Scientist: The target is a DUF952 domain-containing protein from Cytophagales: MIYHIATQEVWNSQLQLASYFPTEFEKEGFIHLSTEAQVAVVLQRYYKGREDLLLLTVDETKLTAQLKYEPSTGNELYPHLFGGLDKSAVVKVESIPKVE

The starting design is a 91-residue minibinder: SSRELLRRFVRRIDRMIREYRERGGKDPRRFFYRVMFKVLDFIARHAPEIDEEALRRFARRLKEAFPNLPAAKNLESIVMREYRYQKELAQ

Predicted structure:
């Protein structure tokens, strides 16, 4: 399983769609995802102060777009999805506690 | 002192865990993230002042608070990787 951090507003605005596109997709051309070991670090590093976040659990075997593990912060490999996130690949949606 | 800084922080985390258990220990994954946010923030603020072996011992003990949580499986490596990254940035 891999994970995606979404804002509640953007996720809820697309509930009726078959694919999900986070706000940054248009500019960056891919969706940021995380391994389980990377989630807490990403949240603390980039989402401090947020309390409107959802954690999406993603079954990567159900993704239709290309998934690549590419270097990012600290030269660590992160999963990047080059297309929309299939809703059928999202197996769980849960709230994240405030990032303090 | 640096040793006292870490000790005081560890006592704060232990108090969080104790209170969580007293309130029924619900939603351990959500609580794990609350704890990890504080631990990683502490590392980001204080990495050069933290003794590496003391931090490693704390991380090993902290994992024991989440014995059946898959997200906590790699707790020590998450903590120590962030510690090393933050120390490198401080150089």

Where do they meet?

Colleague: The binder's second helix lies across the target's helical stretch from Glu36 to Arg45 and its tail from Glu94 to Glu100. The fourth helix adds contacts around the target's Glu36, Ala37, Arg45 and Glu76. All structures and binding effects here are computed, not measured.

Scientist: Start with Phe37Tyr in the binder. Phe37 rests against the target's Leu43, Pro97, Lys98 and Val99.

Colleague: The calculation disfavors it. Tyrosine keeps those neighbors and hydrogen-bonds to Pro97's backbone, but binder Arg34 loses Pro97. A hydroxyl may suit this largely nonpolar patch poorly.

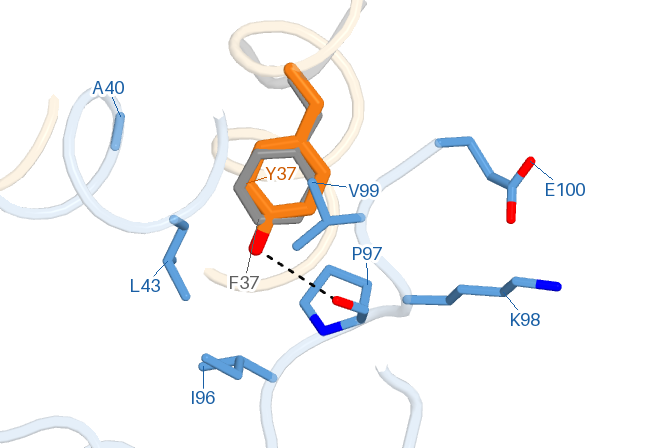
Phe37Tyr near target Leu43, Pro97 and Val99, with the old side chain gray, the new orange and target residues blue. The close-ups each come from a single predicted structure, whose polar contacts are dashed; only those that persist from model to model count as bonds in the text.

Scientist: What about Met36Leu, Phe37His, Leu40Ile and Arg81Ile together? Besides Phe37's contacts, Met36 grazes target Ala40, Leu40 touches Ala40, Val41 and Gln44, and Arg81 pairs with Glu76.

Colleague: That mutant is strongly disfavored, with no reliable docking. Disturbed nonpolar packing could explain it, but no swap is isolated.

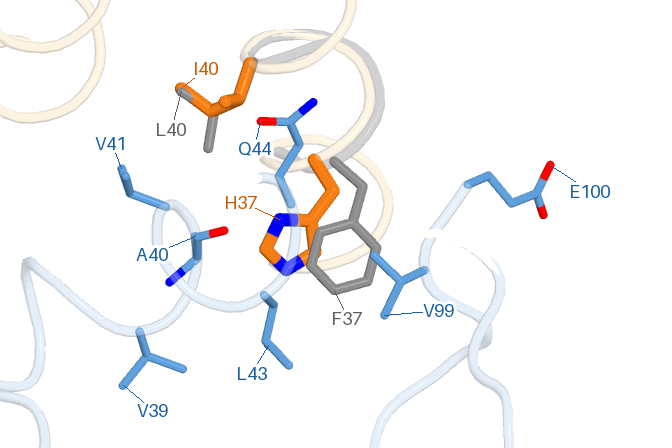
Phe37His and Leu40Ile overlaid on the earlier pose, near target Ala40, Leu43 and Gln44.

Scientist: And Arg34Tyr? Arg34 leans on target Pro97.

Colleague: It is disfavored. Tyrosine touches Val99 instead, and the binder's Tyr33 and Phe37 both lose Pro97, suggesting a shift against the tail.

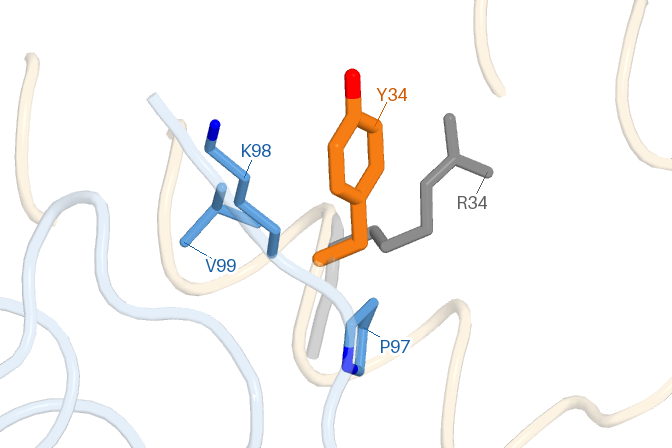
Arg34Tyr beside target Pro97 and Val99.

Scientist: Tyr85Arg replaces a ring lying against target Arg45, Thr73 and Gly74.

Colleague: The calculation favors it, making it the running best. Yet the packing disappears and Arg85 sits near the equally positive Arg45, so the contacts don't explain the gain.

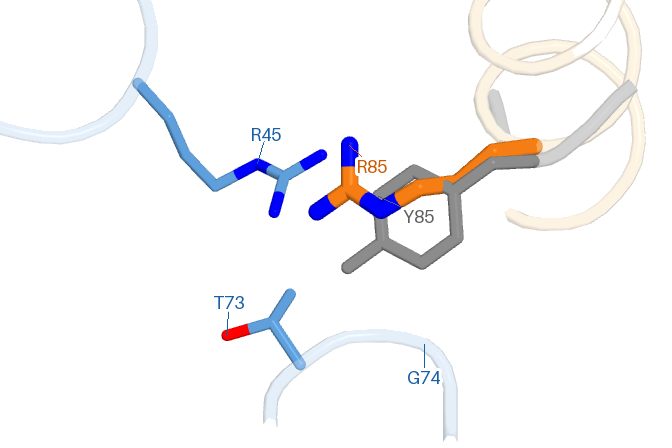
Tyr85Arg near target Arg45, Thr73 and Gly74.

Scientist: On that design, take Arg30Val, Phe37Thr, Ala71His and Arg85Glu. Arg30 hydrogen-bonds to target Ser95 and touches Pro97, Phe37 spans Leu43 and the tail, Ala71 meets Glu36, and Arg85 neighbors Arg45.

Colleague: The set is heavily disfavored. His71 adds hydrogen bonds to target Tyr3 and Glu36, and Glu85 pairs with Arg45, but Val30 loses Ser95, and Thr37 keeps only Leu43 and Val99. The lost contacts may outweigh the new ones.

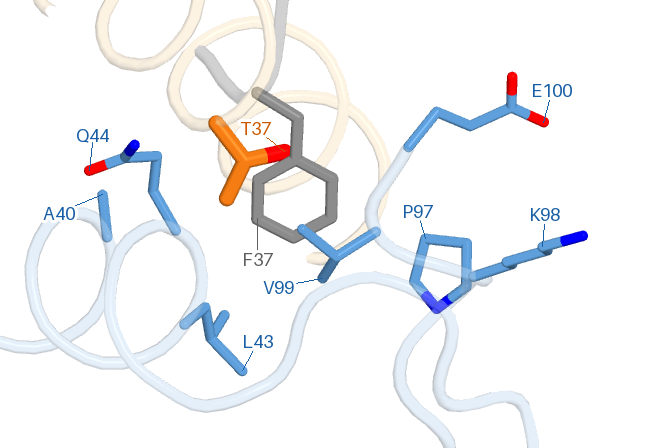
Phe37Thr near target Leu43, Pro97 and Val99.

Scientist: How about Lys38Tyr? In the running best, Lys38 only brushes target Glu100.

Colleague: This one is disfavored. The ring reaches Val99 while the binder's Tyr33 and Phe37 lose Pro97, again suggesting displaced packing.

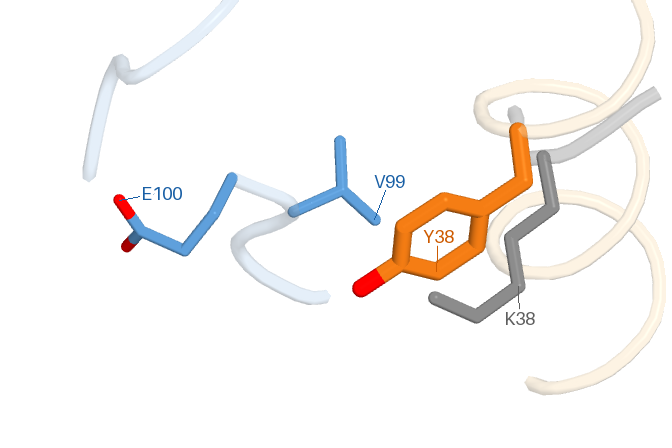
Lys38Tyr beside target Val99 and Glu100.

Scientist: Consider Arg29Lys, Leu40Lys, Arg81Glu and Arg85Glu. Arg29 and Arg81 pair with target Glu94 and Glu76, Leu40 covers Ala40, Val41 and Gln44, and Arg85 lies near Arg45.

Colleague: The calculation strongly disfavors them and finds no dependable pose. Charge on a nonpolar patch and an acid facing Glu76 are both plausible causes.

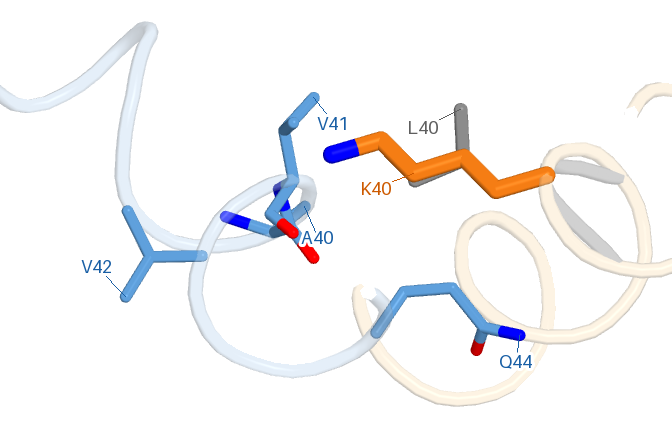
Leu40Lys overlaid on the earlier pose, near target Ala40, Val41 and Gln44.

Scientist: And Phe37Lys alone, replacing the ring between target Leu43 and the tail?

Colleague: It is sharply disfavored, and the binder's placement becomes uncertain. A flexible, charged chain probably cannot replace that broad nonpolar face.

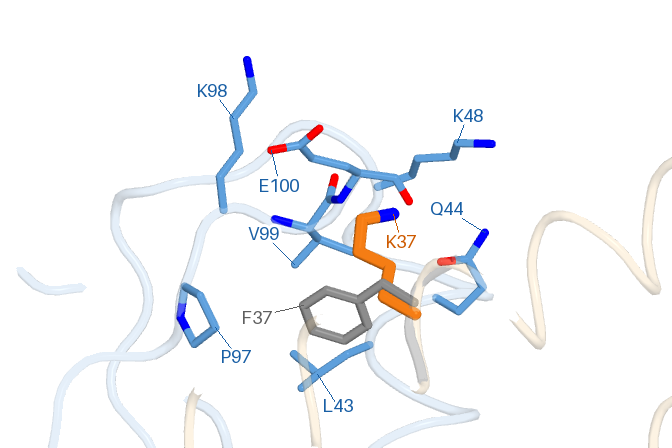
Phe37Lys overlaid on the earlier pose, near target Leu43, Pro97 and Val99.

Scientist: Now Phe37Leu, Asp41Pro, Ala71Glu and Arg85Phe. Asp41 forms a salt bridge with target Lys48, and the others have the contacts we've described.

Colleague: This mutant is strongly disfavored, without a trustworthy complex. Proline could break the helix and Glu71 could repel target Glu36, though their effects can't be separated from the rest.

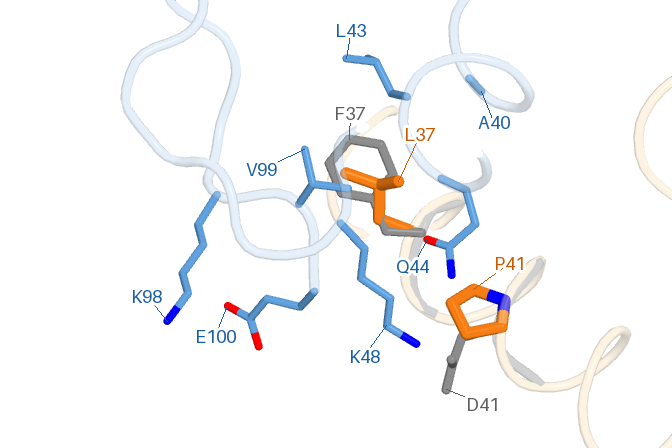
Phe37Leu and Asp41Pro overlaid on the earlier pose, near target Leu43, Lys48 and Val99.

Scientist: What does Asp41Tyr do by itself, at that bridge to Lys48?

Colleague: The calculation disfavors it by a wide margin, and no convincing pose emerges. Losing the charge pair, adding bulk, or both may be responsible.

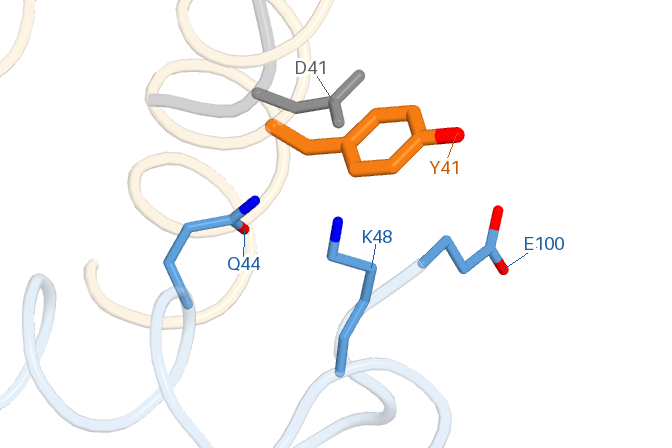
Asp41Tyr near target Gln44, Lys48 and Glu100.

Scientist: And Ala71Val? Ala71 touches target Glu36 and hydrogen-bonds to it through its own backbone.

Colleague: It is favored and becomes the running best. The hydrogen bond goes, but the larger valine may fit more snugly against Glu36.

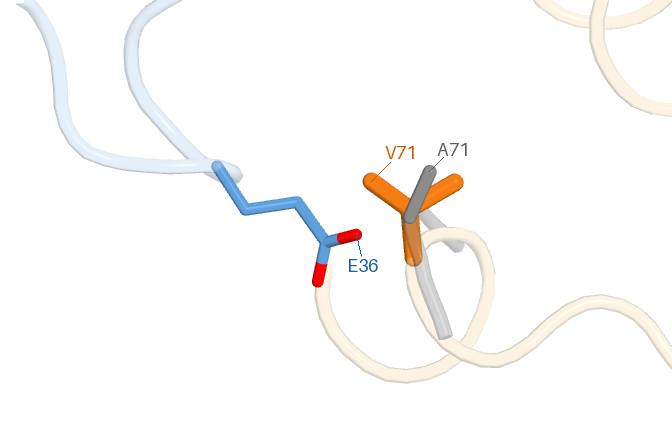
Ala71Val beside target Glu36.

Scientist: With Val71 kept, what about Leu40Glu, over target Ala40, Val41 and Gln44?

Colleague: It is heavily disfavored, with no settled binding position. Burying a carboxylate against alanine and valine probably costs too much lost hydration.

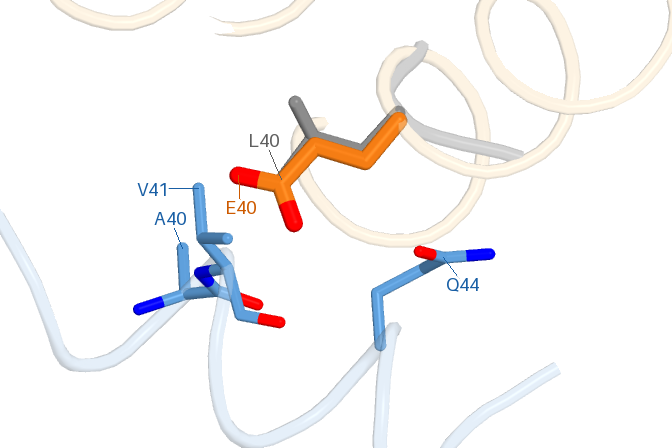
Leu40Glu overlaid on the earlier pose, near target Ala40, Val41 and Gln44.

Scientist: How does Arg34Tyr fare in this background? Arg34 still touches target Pro97.

Colleague: The calculation is roughly indifferent, so Arg34 stays. The binder's Tyr33 and Phe37 again lose Pro97, but Tyr34 now holds it along with Val99, which may compensate.

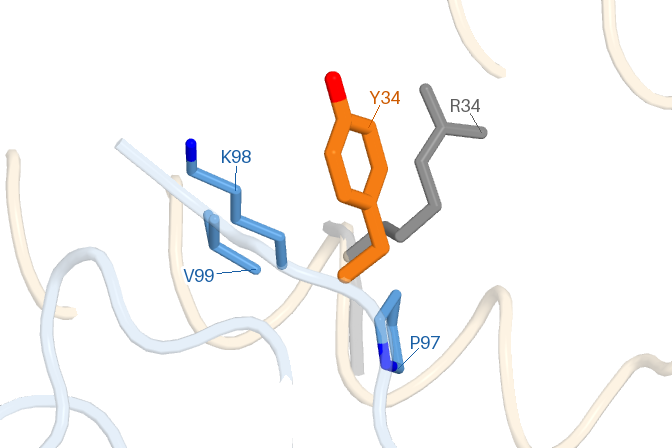
Arg34Tyr next to target Pro97 and Val99.

Scientist: Take Leu5Arg, Arg30Tyr, Tyr33Phe and Arg34Lys. Leu5 has no lasting target contact, Arg30 hydrogen-bonds to Ser95, and Tyr33 touches Val39, Ala40 and Leu55. Those last two and Arg34 all meet Pro97.

Colleague: Together they are favored, giving a new running best. Tyr30 lies against target Ser95 and Pro97, Phe33 adds Leu43 to its contacts, Lys34 keeps Pro97, and Arg5 stays off the interface. Better nonpolar packing is plausible, but no single swap can take the credit.

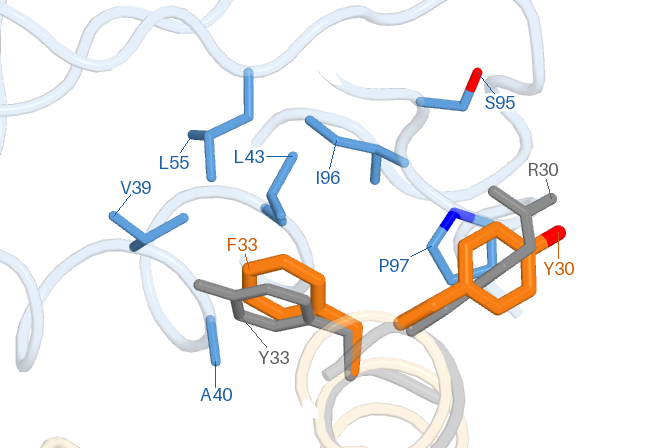
Tyr33Phe and Arg30Tyr near target Val39, Leu43, Ser95 and Pro97.

Scientist: From there, Phe33Trp? Phe33 sits among target Val39, Ala40, Leu43, Leu55 and Pro97.

Colleague: The calculation strongly disfavors it. Tryptophan gives up Val39, Ala40 and Leu43 and reaches Glu94 and Ile96, probably because it is too large to sit as phenylalanine does.

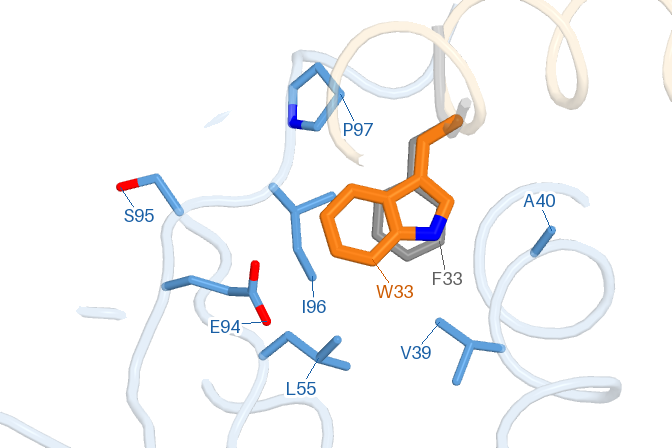
Phe33Trp near target Val39, Leu55, Glu94 and Ile96.

Scientist: What about Arg12Glu, on the first helix, with no persistent target contact?

Colleague: It comes out about neutral and isn't kept. Glutamate makes no steady contact either, which likely explains it.

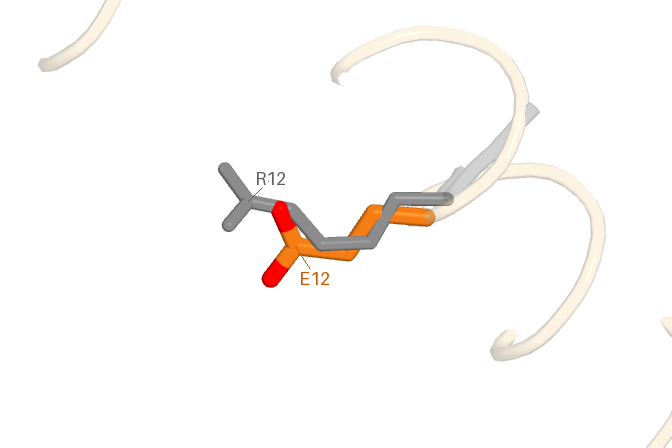
Arg12Glu, with no target residue close enough to draw.

Scientist: And Phe37Tyr on the running best, where Phe37 touches target Leu43 and Ile96 through Val99?

Colleague: Here it is strongly disfavored. The ring loses Ile96, Pro97 and Lys98 and picks up Gln44 and Lys48. As before, the hydroxyl seems a poor match for the nonpolar patch.

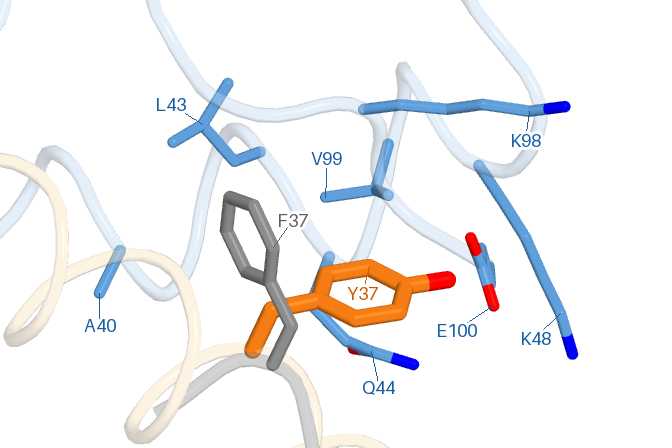
Phe37Tyr near target Leu43, Gln44, Lys48 and Val99.

Scientist: Which design comes out best overall?

Colleague: The one carrying Leu5Arg, Arg30Tyr, Tyr33Phe, Arg34Lys, Ala71Val and Tyr85Arg. The calculation greatly favors it over the start and models its interface with confidence: SSRERLRRFVRRIDRMIREYRERGGKDPRYFFFKVMFKVLDFIARHAPEIDEEALRRFARRLKEAFPNLPVAKNLESIVMREYRRQKELAQ

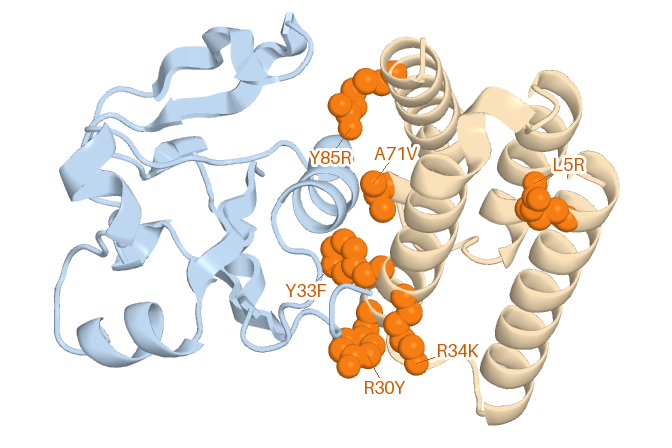
The final complex, with the target pale blue, the binder pale orange and side chains differing from the start as orange spheres.

Scientist: So what does this target want from a binder?

Colleague: The predictions favor a nonpolar center on the second helix: Phe33 against target Val39, Leu43 and Leu55, Phe37 between Leu43 and the tail, and Leu40 over Ala40 and Val41. Around it, they favor Asp41 facing target Lys48 and valine at binder position 71 against Glu36. Arginine beats tyrosine at 85 for unclear reasons, while Phe33, Tyr30 and Lys34 are favored only as part of a group. The salt bridges from binder Arg29, Arg81 and Glu82 persist, though none is tested alone.

The predictions argue against charge at binder positions 37 or 40, a hydroxyl on ring 37, tryptophan at 33 and tyrosine at 38 or 41. Tyrosine at 34 is neutral at best. New contacts seem to help little when they pull the central rings away from target Pro97.